# Nanobody design against the molybdopterin synthase sulfur carrier subunit

Target, the sulfur carrier subunit from Marinagarivorans (possibly one domain of it): MSSIKLCFFAALSESLGVRDENYPLDSTISLDALKKALTQRGQHWQALADPSILCAINQEMAAGNPDINPNDEVAFFPPVTGG

Starting binder, a nanobody of 126 residues: DVQLVESGGGLVQAGGSLRLSCAASGFIYDDPLNYWGRQAPGKGREWVSGIAYDSDFAAYASSVKGRFTISRDNAKNTLYLQMNNLKPEDTALYYCVKSVPRYDDDHTDYQDYAYWGQGTQVTVSS

Folding the sequences together gives this model.
Amino acid sequence: MSSIKLCFFAALSESLGVRDENYPLDSTISLDALKKALTQRGQHWQALADPSILCAINQEMAAGNPDINPNDEVAFFPPVTGG
Amino acid sequence: DVQLVESGGGLVQAGGSLRLSCAASGFIYDDPLNYWGRQAPGKGREWVSGIAYDSDFAAYASSVKGRFTISRDNAKNTLYLQMNNLKPEDTALYYCVKSVPRYDDDHTDYQDYAYWGQGTQVTVSS
Repeated sequence: MSSIKLCFFAALSESLGVRDENYPLDSTISLDALKKALTQRGQHWQALADPSILCAINQEMAAGNPDINPNDEVAFFPPVTGG
Repeated sequence: DVQLVESGGGLVQAGGSLRLSCAASGFIYDDPLNYWGRQAPGKGREWVSGIAYDSDFAAYASSVKGRFTISRDNAKNTLYLQMNNLKPEDTALYYCVKSVPRYDDDHTDYQDYAYWGQGTQVTVSS
């Protein structure tokens, strides 16, 4: 019954075909576990496996592998890579 | 064609405030992401804050959250960073980044292309 809100931005949103979604979650999982579940959706979701993808939880950039709780907002941004 | 020019840096006492601006020219207007980054002397680049095109969603590095506020004025093609309660560890060259989506033909790889400003120096004295 509980969920989190997933948000995907810019090139990532276009690549995945999803801007945001409610993802069912009734107990705590790790960010790595969430990424793994999302990458299993299909080939084009493999972008989330790139370690340079930026993640924010409740508007704060994530460091390491934090826990995600029901009702959190989780955002994914494309990497900020310079030429 | 696309140029990003940062301004608003300077020397400020600890606890002070500065407002940085990043003006874009030649801007091609297709759902860009905008970021502020910084680089302290002898250190690597650090992501500071990013904001979505519609300004409903912004994110911050844990070291600046609660002190810095990112905003955008789409009519002026300008990105802002309000920096309050500045600390000596905030001393760095601050630069803006405009990310533009880039797809390969078969959608098997994700890539992103970025435009960079030259930066504006912020120095916080203790």

The site combined a hydrophobic patch around target F9 and F77, a stretch from N58 to M61 with accessible backbone, and the C-terminal tail from P78 to G83. The starting nanobody approached it with all three variable loops (CDR1 to CDR3) and its framework.

All structures and binding outcomes were computed, not measured. Numbering is sequential along each chain, not an antibody scheme, and residues belong to the binder unless marked as the target's.

## The loops around target F9, F77 and the tail

Round 1 changed L to Y at position 33 and P to H at position 101. Together, the changes decreased predicted affinity. In CDR1, L33 had rested against target F9, A10 and F77, while P101 in CDR3 had no stable contact. The variant could not be placed reliably, leaving the cause unclear.

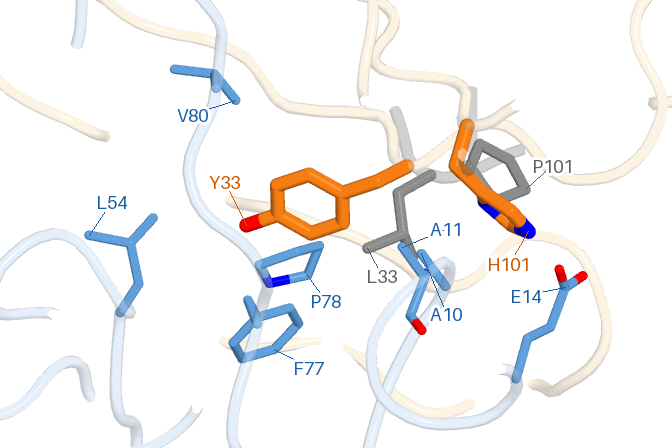
L to Y at 33 and P to H at 101 near target A10, A11 and F77, with old side chains gray, new ones orange and target residues blue. The close-ups each come from a single predicted structure, whose polar contacts are dashed; the text goes by what most predictions agree on, which may be fewer bonds.

In round 2 of our computational screen, F to Y at position 57 was predicted to strengthen binding greatly, and it was kept. This CDR2 ring still lay against target F9, A75 and F77, but exchanged target E73 for Q59. Elsewhere, Y35 reached target L54, and the A58 backbone hydrogen-bonded to target Q59. The added hydroxyl may suit the polar rim of the hydrophobic patch, although it showed no hydrogen bond of its own.

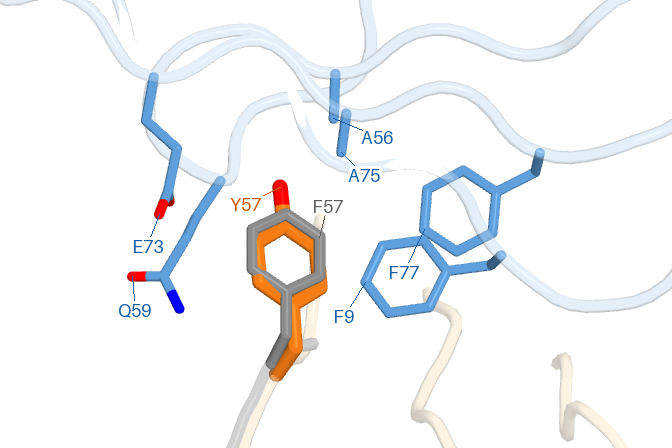
F to Y at 57 beside target F9, Q59 and F77.

Round 3 changed D to V at position 112 and Y to N at position 113, which seemed to hurt modelled binding badly. D112 had lain along target P78 and V80, its backbone bonded to target P79 and T81. Valine only grazed the tail, and N113 lost the tyrosine's faint contact, suggesting that CDR3 had loosened from this segment.

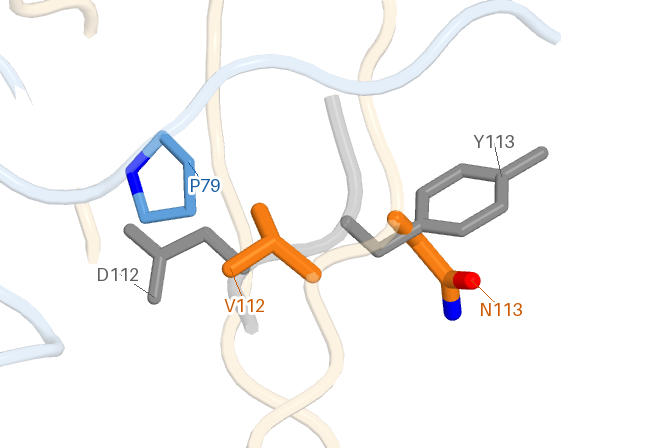
D to V at 112 and Y to N at 113 near target P79, with the old binder overlaid on the new pose.

Taken alone, N in place of Y at position 57 (round 4) was predicted to bind far less tightly than the best design so far. No reliable arrangement emerged. A small amide probably could not replace the ring against target F9 and F77.

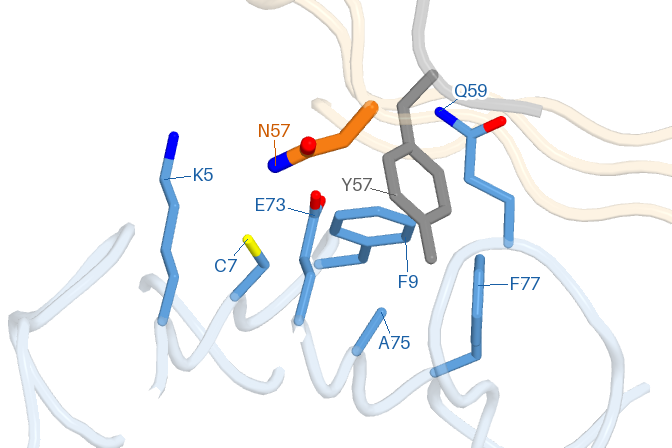
Y to N at 57 near target F9, A75 and F77.

## The surface around target L54, Q59 and M61

In round 5, Y to H at position 35, G to A at position 50 and Y to F at position 113 together disfavored predicted binding. Y35 had contacted target L54, whereas the smaller, more polar histidine met target V80. The other two positions stayed marginal, and L33 lost target A10. Poorer CDR1 packing may have contributed.

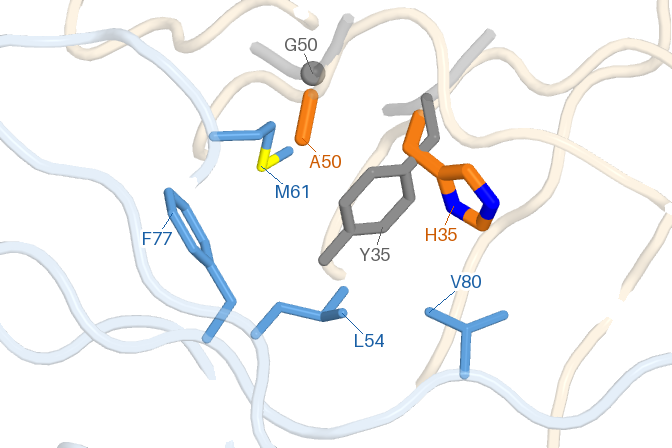
Y to H at 35 and G to A at 50 near target L54, M61 and V80.

Round 6 changed Y to F at position 57 and D to T at position 109, sharply decreasing computed affinity. Phenylalanine kept the tyrosine's partners and added target E73, while position 109 lost a glancing contact with target A11. These contacts explained little, but the result agreed with round 2.

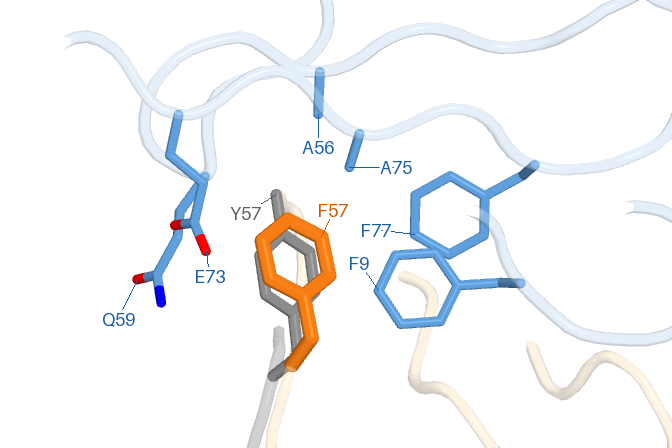
Y to F at 57 near target F9, Q59 and E73.

In round 7, A to H at position 59 was predicted to weaken binding greatly. This CDR2 alanine had sat against target Q59, between A58 and Y60, whose backbones both bonded to the target. The complex became uncertain, perhaps because the ring crowded this close approach.

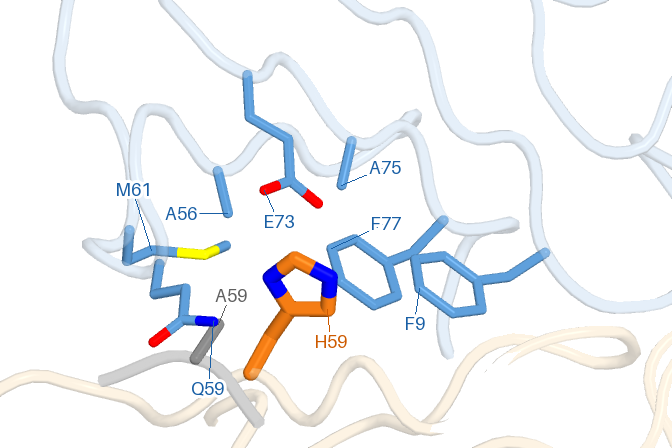
A to H at 59 near target Q59 and M61.

## CDR3, the tail and the neighboring patch

Round 8 changed P to T at position 101 and A to S at position 114. The pair seemed to help modelled binding greatly and was carried forward. T101 retained the proline's contact with target A11, added target P78 and hydrogen-bonded to the target P79 backbone. A114 had touched target V80 and paired its backbone with target T81; serine bonded to that backbone through its side chain. Small hydroxyl groups plausibly suited the exposed tail, though neither change was tested separately.

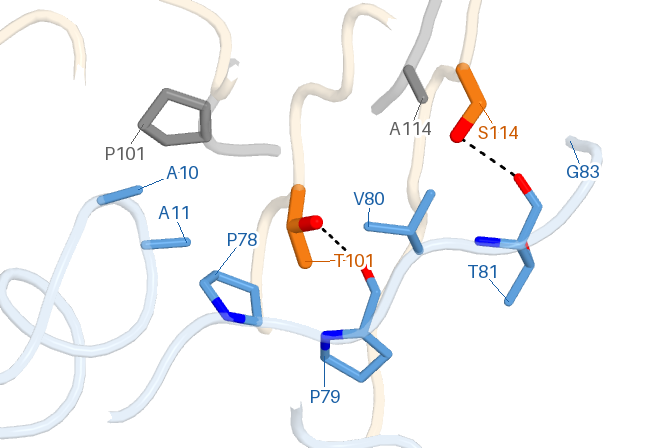
P to T at 101 and A to S at 114 near target A11, P79 and T81.

In round 9, G to D at position 50, Y to H at position 103 and D to S at position 106 strongly disfavored predicted binding. G50 had lain near target M61, Y103 had covered target A11, L12, S15 and A47, and the D106 backbone had bonded to target Q43. Without a dependable structure, a buried charge and lost aromatic packing both remained possible causes.

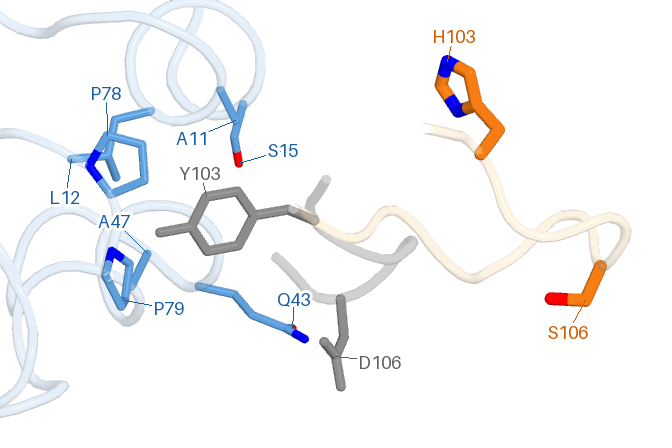
Y to H at 103 and D to S at 106, overlaid on the earlier pose near target L12, S15 and Q43.

The round 10 variant, Y to F at position 57 with S to D at position 114, was expected to bind far less tightly than the best design so far. F57 added target E73, and D114 bonded to the backbone of target G82 as well as T81. However, the Y35 and A58 contacts gained in round 2 disappeared, and T101 lost target P78, which may have outweighed those additions.

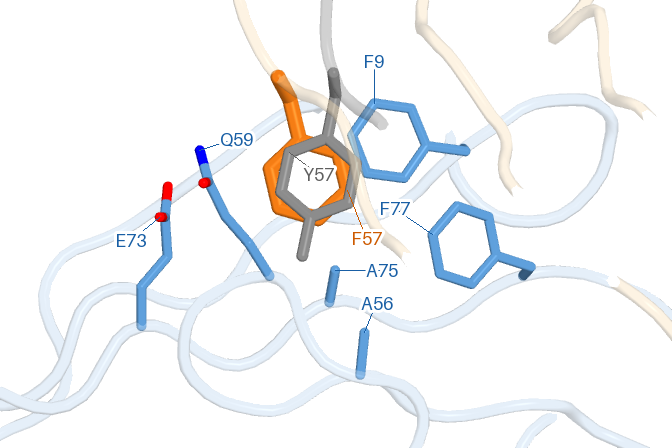
Y to F at 57 beside target Q59, E73 and F77.

Round 11 changed L to P at position 33 and Y to M at position 110, greatly decreasing predicted affinity. Proline lost the leucine's contacts with target A10, F77 and P78. Y110 had bonded to target D50 and touched target P79, whereas methionine met target A47. Lost hydrophobic cover or lost hydrogen bonding could have been responsible.

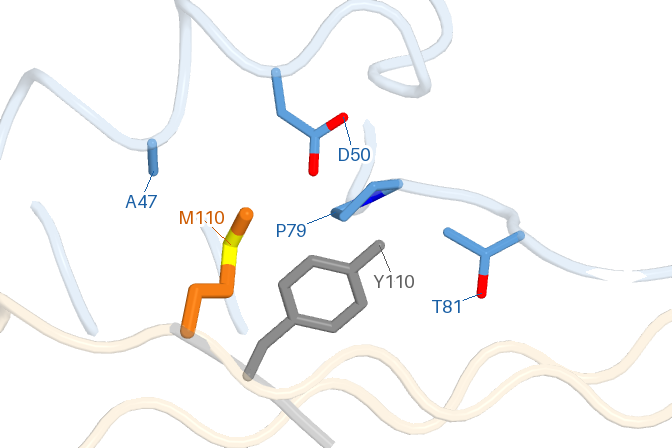
Y to M at 110 near target A47, D50 and P79.

In round 12, Y to S at position 57 with S to I at position 114 was predicted to weaken binding severely. The changes removed the ring against target F9 and the hydroxyl bonded to target T81. Either loss might have mattered, but the variant's placement was too uncertain to tell.

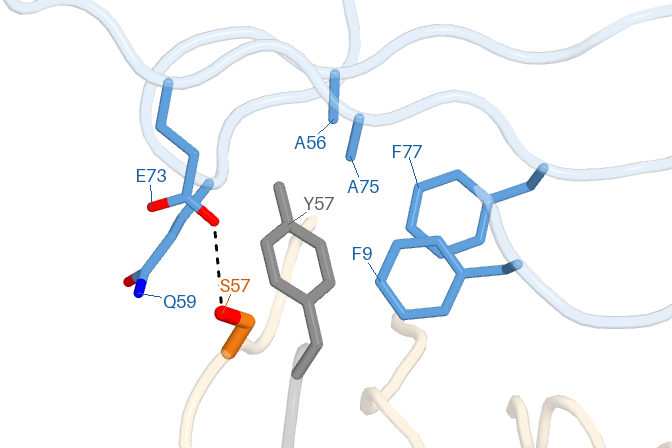
Y to S at 57 near target F9, Q59 and F77.

Round 13 changed L to F at position 33 and Y to D at position 110, which seemed to hurt computed binding. F33 kept target F77 but traded target A10 and P78 for F9. D110 had no stable partner, possibly because target D50, which had bonded to the tyrosine, repelled it.

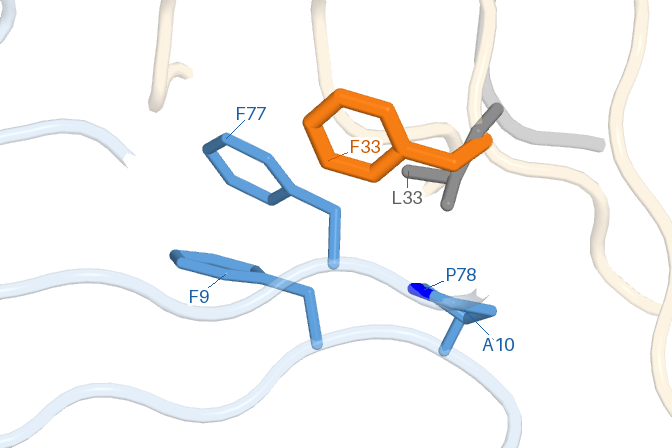
L to F at 33 among target F9, A10, F77 and P78.

The round 14 variant combined Y to V at position 110, D to P at position 112 and S to R at position 114. It was modelled to bind far less tightly than the best design so far. R114 still bonded to target T81, but positions 110 and 112 lost their bonds to target D50 and T81, respectively. Their nonpolar replacements probably left CDR3 less well anchored.

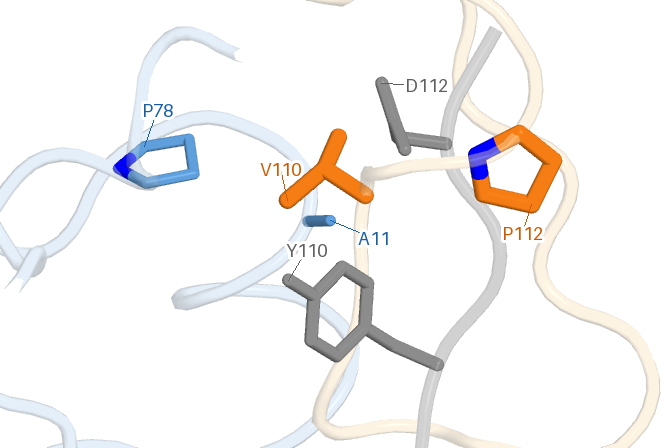
Y to V at 110 and D to P at 112 near target A11 and P78, with the old binder overlaid on the new pose.

## The hydrophobic patch and its borders

In round 15, L to M at position 33 had a roughly neutral influence on predicted binding and was not kept. Methionine held target A10 and F77 but not P78. Y57 gained target E73, while A52 lost target F9. A flexible hydrophobic chain apparently served about as well as leucine.

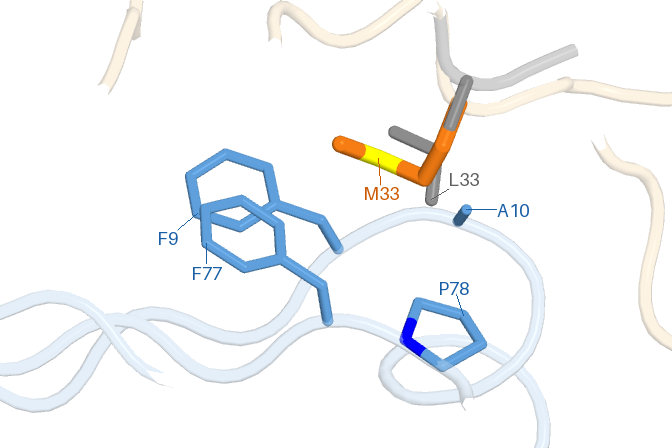
L to M at 33 near target A10, F77 and P78.

Round 16 changed Y to I at position 57, S to Y at position 99 and Y to R at position 110. Computed affinity decreased greatly. The changes removed rings from beside target F9 and P79 and added bulk where S99 had met target V80. No trustworthy structure emerged to distinguish these effects.

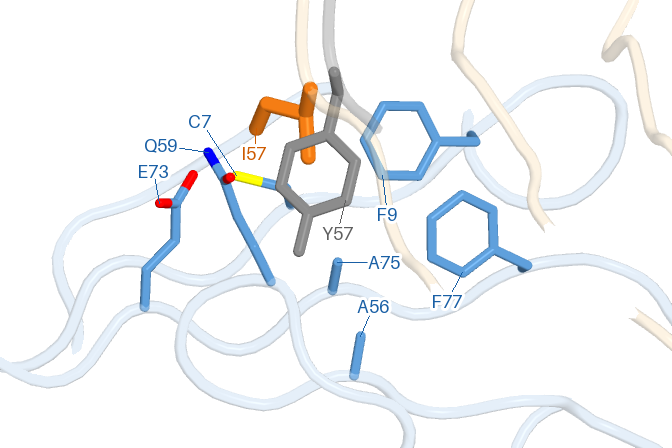
Y to I at 57 near target F9, A75 and F77.

In round 17, S to D at position 114 was predicted to weaken binding. Aspartate kept the bond to the target T81 backbone and added one to its side chain, so the contacts did not explain the decline. Stripping water from a charged group may have cost more than the bonding returned.

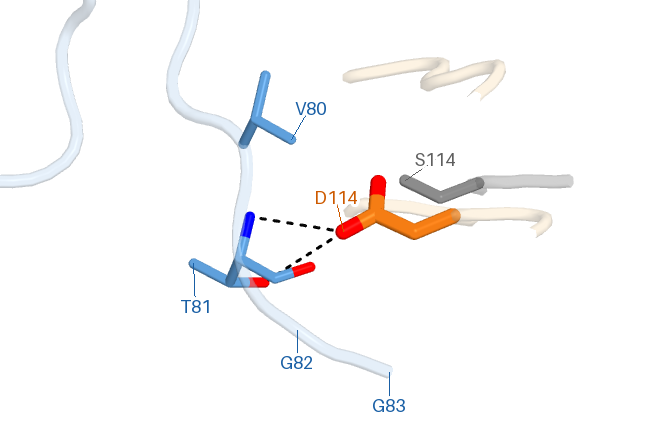
S to D at 114 beside target V80, T81 and G82.

Round 18 changed P to D at position 32, L to M at position 33 and A to N at position 52. The combination seemed to help modelled binding and was kept. Position 32 still had no stable contact, M33 held target A10 and F77, and N52 touched target F9 as alanine had. R45 gained packing against target G83 and A59 against target M61, although T101 and D112 lost bonds to the tail. Since methionine alone had been neutral, the gain probably involved the other changes.

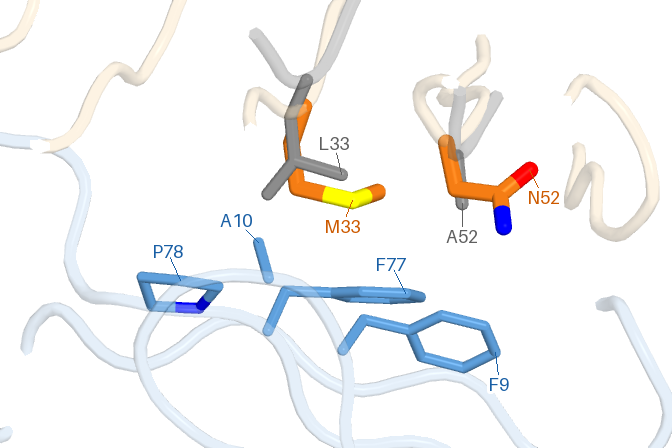
L to M at 33 and A to N at 52 near target F9, A10 and F77.

The round 19 variant, Y to L at position 35 with Y to F at position 57, was expected to bind far less tightly than the best design so far. Leucine only brushed target L54 and V80, which Y35 had pressed against, and W116 lost target V80. F57 kept the same partners, but given round 2, its missing hydroxyl may also have contributed.

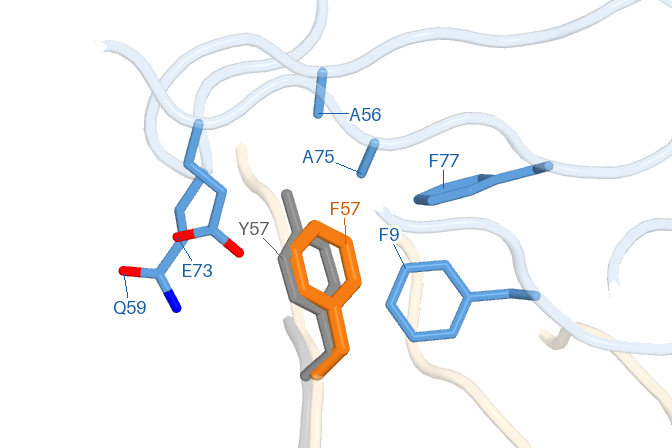
Y to F at 57 among target F9, Q59, A75 and F77.

## The whole interface

The best design overall came from round 18 and was predicted to bind far better than the start. It carried D32, M33, N52, Y57, T101 and S114, and its interface was modelled with confidence.

Final binder: DVQLVESGGGLVQAGGSLRLSCAASGFIYDDDMNYWGRQAPGKGREWVSGINYDSDYAAYASSVKGRFTISRDNAKNTLYLQMNNLKPEDTALYYCVKSVTRYDDDHTDYQDYSYWGQGTQVTVSS

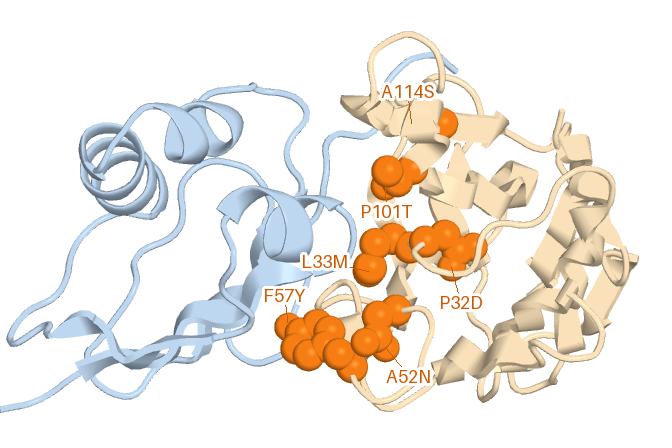
The final complex, with the target pale blue, the binder pale orange and changed side chains as orange spheres.

The predictions most clearly favored tyrosine at position 57, against target F9, Q59, A75 and F77. Nearby, they favored leucine or methionine at 33 and a small alanine at 59, where the backbones met. Combined changes suggested tyrosine at 35 against target L54, small hydroxyl side chains at 101 and 114 beside the tail, and retention of Y103, Y110 and D112. Framework W47, Y60 and W116 also supported the interface but were never varied.

The predictions argued against phenylalanine or asparagine at 57, histidine at 59 and aspartate at 114 and, less directly, against proline or aromatic rings at 33. Overall, they favored a binder that covered the hydrophobic patch without crowding it and offered small, uncharged hydrogen-bonding groups to the target's tail.